A glycine in a loop of SpoIIID, a transcriptional regulator of sporulation in Bacillota, offered an unusual handhold: with no side chain, it left its backbone open to a partner. The starting design, an 82-residue minibinder, laid a strand against it and reached across to the neighboring helices.

The target sequence was: MQNYIRKRAVRIAQHIIQTTDTVRQTAEVFGISKSTVHKDVSERLPRINKQLAEEVKQVLDKNKAERHLRGGEATRQKYAHYTSSQLQTNSNSFK

The starting binder was: PPPLYMELTLTITIEGKTATVFVKRDGDEVDIILEIEGYRAKFHGVIYDGELDLQFVSGNMPDEVSDNQDAIAAEIYKALQQ

A model of the two together, with the target as the first chain:
Amino acid sequence: MQNYIRKRAVRIAQHIIQTTDTVRQTAEVFGISKSTVHKDVSERLPRINKQLAEEVKQVLDKNKAERHLRGGEATRQKYAHYTSSQLQTNSNSFK
Amino acid sequence: PPPLYMELTLTITIEGKTATVFVKRDGDEVDIILEIEGYRAKFHGVIYDGELDLQFVSGNMPDEVSDNQDAIAAEIYKALQQ
Repeated sequence: MQNYIRKRAVRIAQHIIQTTDTVRQTAEVFGISKSTVHKDVSERLPRINKQLAEEVKQVLDKNKAERHLRGGEATRQKYAHYTSSQLQTNSNSFK
Repeated sequence: PPPLYMELTLTITIEGKTATVFVKRDGDEVDIILEIEGYRAKFHGVIYDGELDLQFVSGNMPDEVSDNQDAIAAEIYKALQQ
């Protein structure tokens, strides 16, 4: 596995764990497609660090479950407002 | 044996709009500038496992580009295989 792809998969995982962002939100932050985010965390990351891949999966599963619990509306609005604050994290989150 | 270095320009159609794509390849790494309707988007790409993996770097990312990023990558990769 190429070193660039491996490092990006780890950075994506760290971002999701720290922010609890969805796949769509993570794709916007990293400038990649949603399918690429999914490939990085579901296919590539388990080959690099299986524990980290499981932690990411649990965050994403929890996000989906929490959306269903509240009907998705209030939590979704909060993350939509975070889209505007994504500009301030853009300078920090790619390290 | 040649290179791994290559420069090309291609024109693609994205949702009925014409984009000009400037591509510089150095080995497995690819730098891309896409211009569409006065917007300019820069990408970094990596050739890996028979595909071009694109990541937005800077500039403007209009919806027609972000919505079609996988298809744009496929067109660039096809052009690089000459």

All structures here were computed, and every effect on binding was a model's judgment of the interface, not a measurement.

At the start, the binder's F56 made a backbone-to-backbone hydrogen bond with that glycine, G31, while its Q69 also bonded to the glycine's backbone. On the binder's fourth strand, H44, V46 and Y48 covered the target's N-terminus. On its fifth, E51 paired with the target's K39, and D53 with R8 and R44. Each trial made one or more swaps in the template, meaning the best design up to that point.

Trial 1 made the swap D70E in the binder's helix, where the aspartate hydrogen-bonded to the target's S33 and S35. The predicted effect was negative, and the template stayed. The variant had no reliable docked position, so no new contacts could be read. Glutamate keeps the charge but is a carbon longer, which suggested that reach mattered beside these serines.

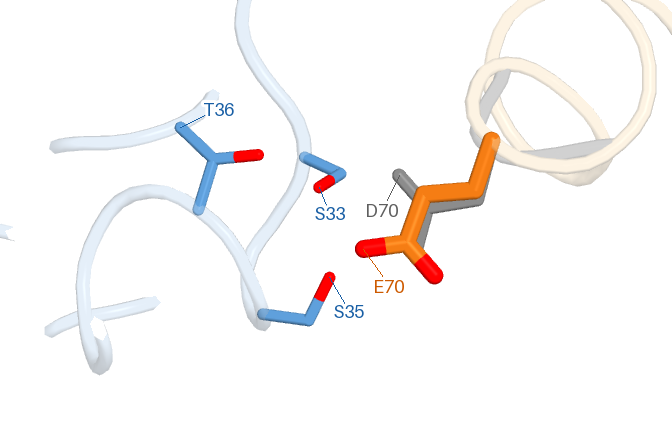
D70E near the target's S33, S35 and T36, overlaid on the template's pose, with the old side chain gray, the new one orange and target residues blue. Here and below, any dashes link polar atoms that lie close in one sampled model; a bond that most other predictions lack is treated as absent in the text.

Trial 2 tested Y48R on the fourth strand, whose tyrosine rested against the target's M1, Q2 and I5. This had a negative predicted effect and was dropped. Again the binder could not be placed with confidence. Arginine probably suited the largely greasy patch less well than a ring did, and it brought positive charge toward an already basic surface.

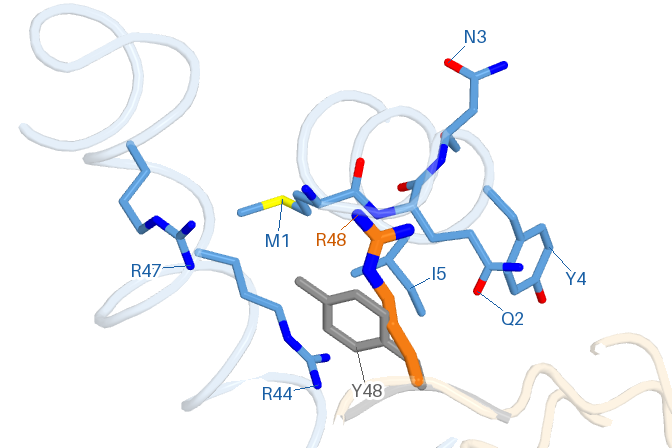
Y48R overlaid on the template's pose, with target residues including M1, Q2, I5, R44 and R47.

Trial 3 combined L54V and V57L on the fifth strand. L54 only grazed the target's G31 and I32, and V57 had no lasting contact. The predicted effect was positive, and the pair entered the template. The binder shifted, but V54 still just brushed the same residues and L57 stayed clear, so the contacts did not explain the gain.

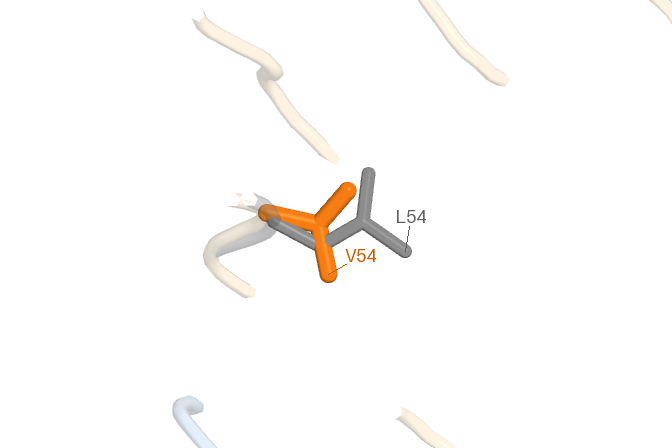
L54V, with the old binder overlaid on the new pose and no target residue near enough to draw.

Trial 4 brought F22L on the binder's second strand and D31K on its third, replacing residues that did not engage the target. Together they had a positive predicted effect and were carried forward. Neither new side chain engaged it either, although the pose moved. An indirect influence through the binder's sheet was possible, but neither swap could be credited alone.

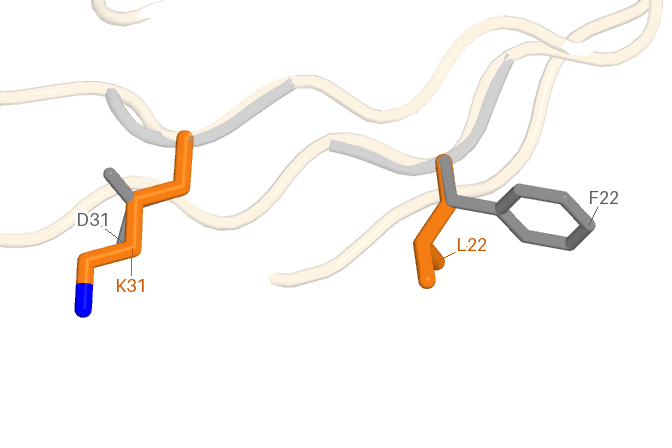
F22L and D31K, with the old binder overlaid on the new pose and no target residue in range.

Trial 5 tried H44F, where the binder's histidine lay against the target's Y4. The predicted effect was neutral, so histidine remained. Phenylalanine leaned on the same tyrosine in a shifted pose, suggesting that either flat ring could do this job.

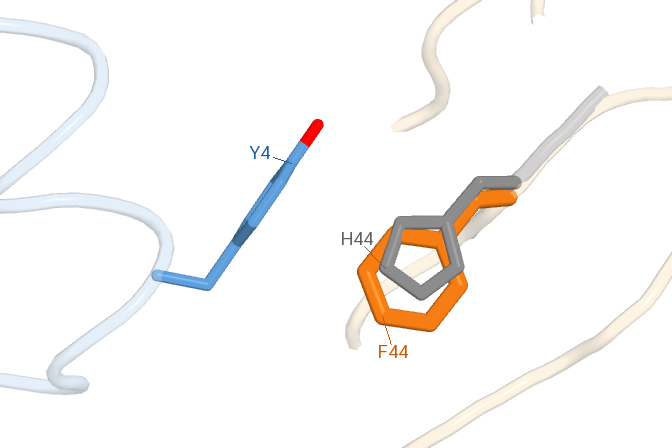
H44F beside the target's Y4.

Trial 6 paired V46W on the fourth strand with A71F in the helix. The valine touched the target's Y4, and the alanine had no steady partner. The prediction came out negative, and both swaps were discarded. W46 spread over Q2, Y4 and I5, the binder's Q55 gained a hydrogen bond to R8, and F71 found nothing on the target. However, the binder's H44 came off Y4, and its Y48 came off Q2 and I5. The bulky tryptophan may have displaced its neighbors, though A71F could also have contributed.

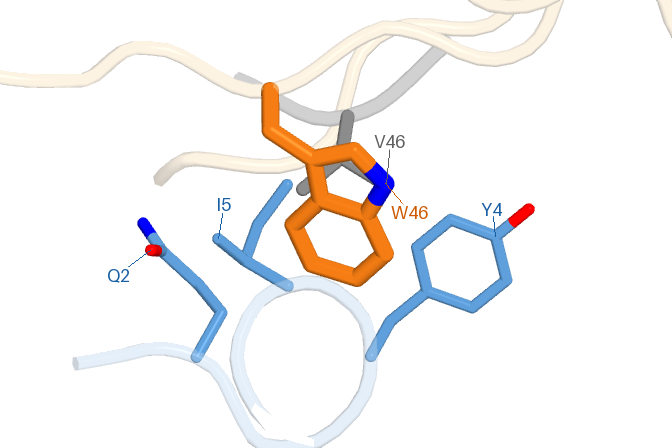
V46W with the target's Q2, Y4 and I5.

Trial 7 made F56V, at the residue that both packed against the target's G31 and bonded to its backbone. Its predicted effect was negative, and phenylalanine stayed. Valine kept both interactions as the pose shifted, leaving no obvious explanation. Perhaps the larger ring covered the glycine more fully or better supported the binder's fold.

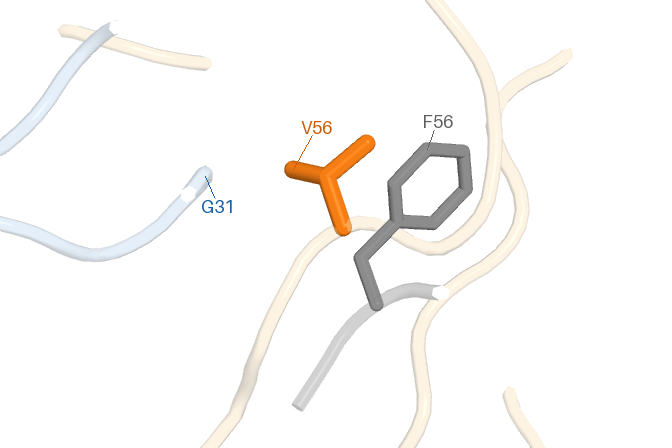
F56V next to the target's G31.

Trial 8 joined V46E with D70G, changing the valine against the target's Y4 and the aspartate bonded to S33 and S35. The predicted effect was strongly negative, and neither was kept. No dependable pose emerged. Either swap could have been responsible, since glutamate put a charge on a nonpolar contact, while glycine removed the serines' partner and tends to loosen helices.

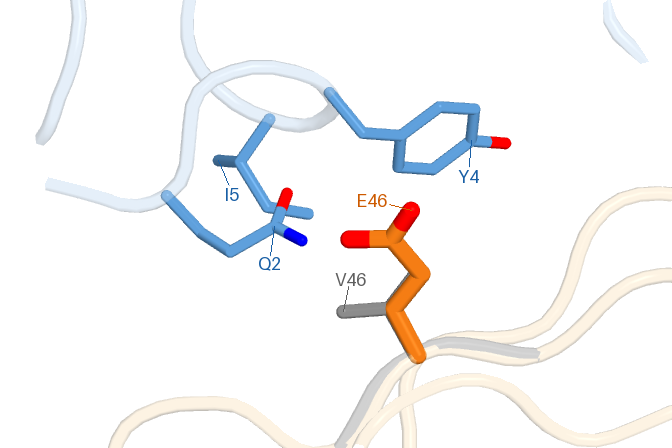
V46E overlaid on the template's pose, near the target's Q2, Y4 and I5.

Trial 9 combined G16A, in a binder loop with no stable target contact, and D70P, again replacing the partner of S33 and S35. The template survived, as the predicted effect was strongly negative. The binder's placement was too uncertain to interpret. Proline cannot make aspartate's side-chain hydrogen bonds and can distort a helix, making it the likelier cause, but G16A was not tested separately.

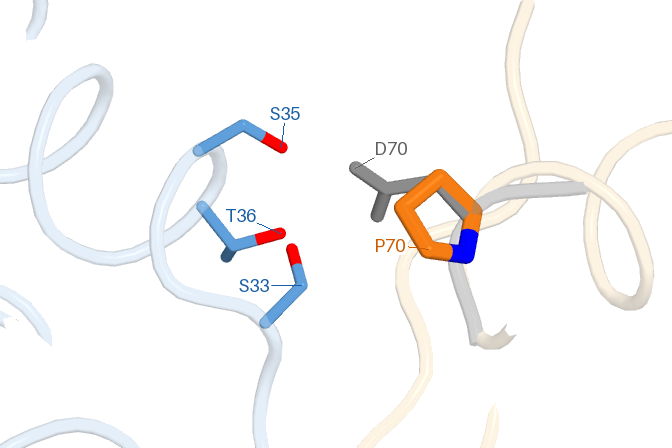
D70P overlaid on the template's pose, by the target's S33, S35 and T36.

Trial 10 introduced D53E on the fifth strand. The aspartate touched the target's I5 and formed salt bridges with R8 and R44, close to the like-charged D40. Here the predicted effect was positive, and E53 joined the template. It retained the salt bridges and remained near D40, but no longer packed against I5. As the pose adjusted, the binder's V46 picked up I5, and its E51 gave up a salt bridge it had by then formed with R44. The longer side chain plausibly met the arginines at a more comfortable distance. The same lengthening had been unfavorable at position 70, where the partners were short serines.

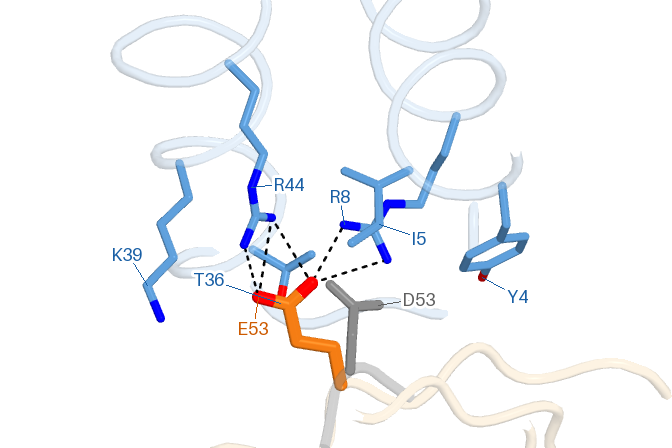
D53E among the target's Y4, I5, R8, T36, K39 and R44.

Trial 11 made V54L, restoring the original leucine, along with M61R in a binder loop. V54 skimmed the target's G31 and I32, and M61 only just reached G31. The pair's predicted effect was positive, and it became the template. L54 remained marginal, whereas R61 packed against G31 and hydrogen-bonded to its backbone. In the shifted pose, the binder's V46 and Y48 left Q2, and its Q69 left I32. Arginine is a good donor for an exposed carbonyl, so the new bond was an attractive explanation, although the two swaps were not separated.

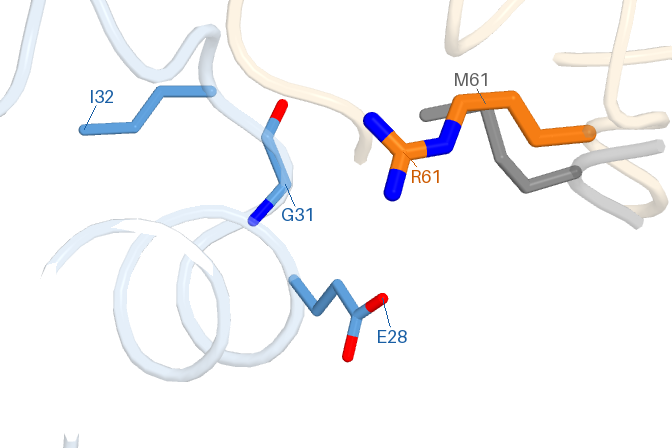
M61R with the target's E28, G31 and I32.

Trial 12 revisited H44F, at the contact with the target's Y4, and added Q55M. The glutamine hydrogen-bonded to Y4 and the backbone of F30, and lay against I32. The predicted effect was negligible, and the template was unchanged. F44 stayed on Y4, M55 packed against Y4 and I32 without the hydrogen bonds, and the binder's Y48 regained Q2. Nonpolar packing may have made up for the lost polar interactions.

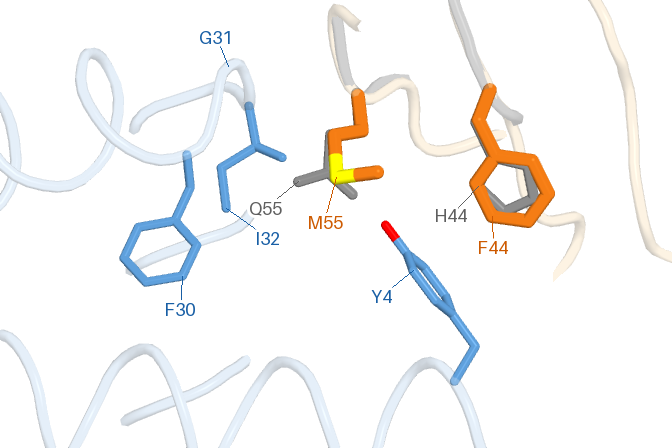
Q55M and H44F by the target's Y4, F30, G31 and I32, with the old binder overlaid on the new pose.

Trial 13 coupled H44E with D70N. The histidine sat against the target's Y4, and the aspartate now bonded only to S33. A strongly negative predicted effect ruled the pair out. Yet E44 hydrogen-bonded to Y4, N70 bonded to both S33 and S35, and the binder's Y48 touched Q2, so extra hydrogen bonds were no guarantee of improvement. Losing the ring at 44, the charge at 70, or both may have outweighed them.

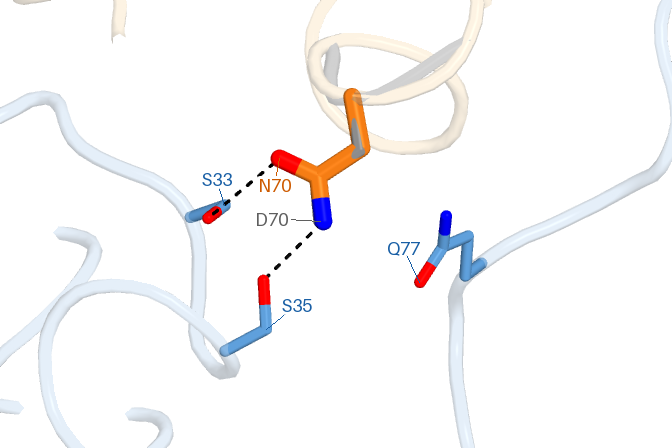
D70N with the target's S33, S35 and Q77, the old binder overlaid on the new pose.

Trial 14 tested E64M, at a helix position with no persistent target contact. The predicted effect was neutral, and the swap was not adopted. Methionine also stayed clear. The pose shifted so that the binder's D28 and I47 backbone hydrogen-bonded to the target's Q2, with Y48 packing against it, which suggested that holding Q2 was worth little.

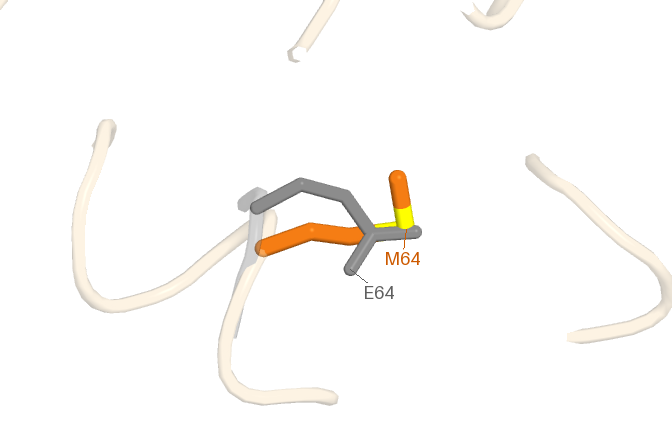
E64M, with no target residue close enough to show.

Trial 15 made Y5H and I14V on the binder's first strand, where neither residue held the target. With essentially no predicted effect, the template stood. The pose moved, but the replacements made no steady contacts either, consistent with positions outside the interface.

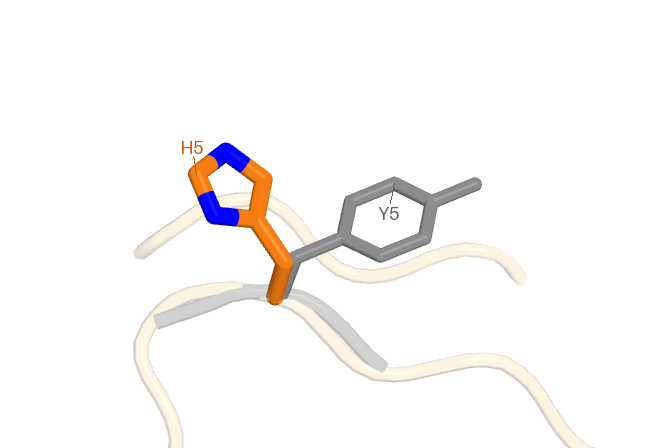
Y5H, with no target residue within drawing range.

Trial 16 tried K42I on the fourth strand, where the lysine had no regular target partner. The predicted effect was neutral, and lysine was retained. Isoleucine found no partner either, and the return of the binder's Y48 to the target's Q2 again brought no evident benefit.

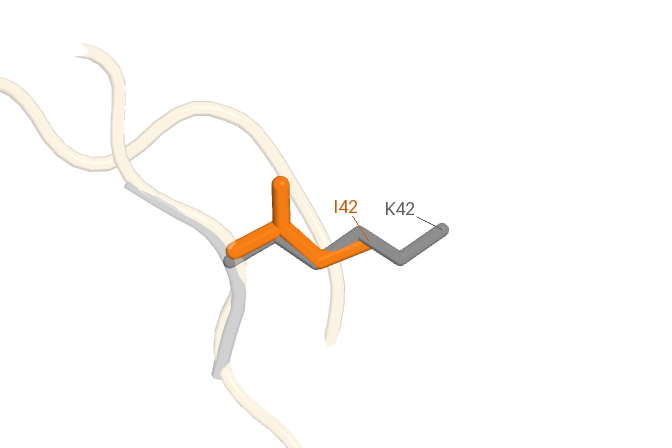
K42I, with no target residue near enough to appear.

The best design overall was the template from trial 11, carrying F22L, D31K, D53E, V57L and M61R. Its modelled interface was confident, and its predicted binding was far better than that of the start.

Its sequence was: PPPLYMELTLTITIEGKTATVLVKRDGDEVKIILEIEGYRAKFHGVIYDGELELQFLSGNRPDEVSDNQDAIAAEIYKALQQ

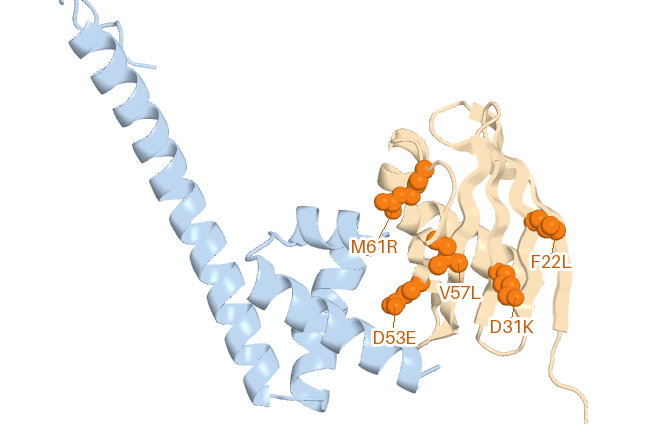
The final complex, with the target pale blue, the binder pale orange and side chains that differ from the start as orange spheres.

For this target, the predictions favored a binder that gripped the glycine loop and met the basic helices with acidic side chains. Around the target's G31, that meant a backbone bond from binder position 56, with phenylalanine preferred to valine, supported by Q69 and R61. The target's R8 and R44 were better served by glutamate than aspartate at binder position 53, while E51 paired with K39. Beside the target's S33, no tested variant at binder position 70 matched the short, charged aspartate.

Over the target's M1, Y4 and I5, the favored binder surface had a ring at 44, a compact nonpolar residue at 46 and tyrosine at 48, with glutamine or methionine acceptable at 55. The predictions argued against arginine at 48 and glutamate at 70. Less certainly, because these swaps came in pairs, they also discouraged an acid at 44 or 46, tryptophan at 46, and glycine, proline or asparagine at 70.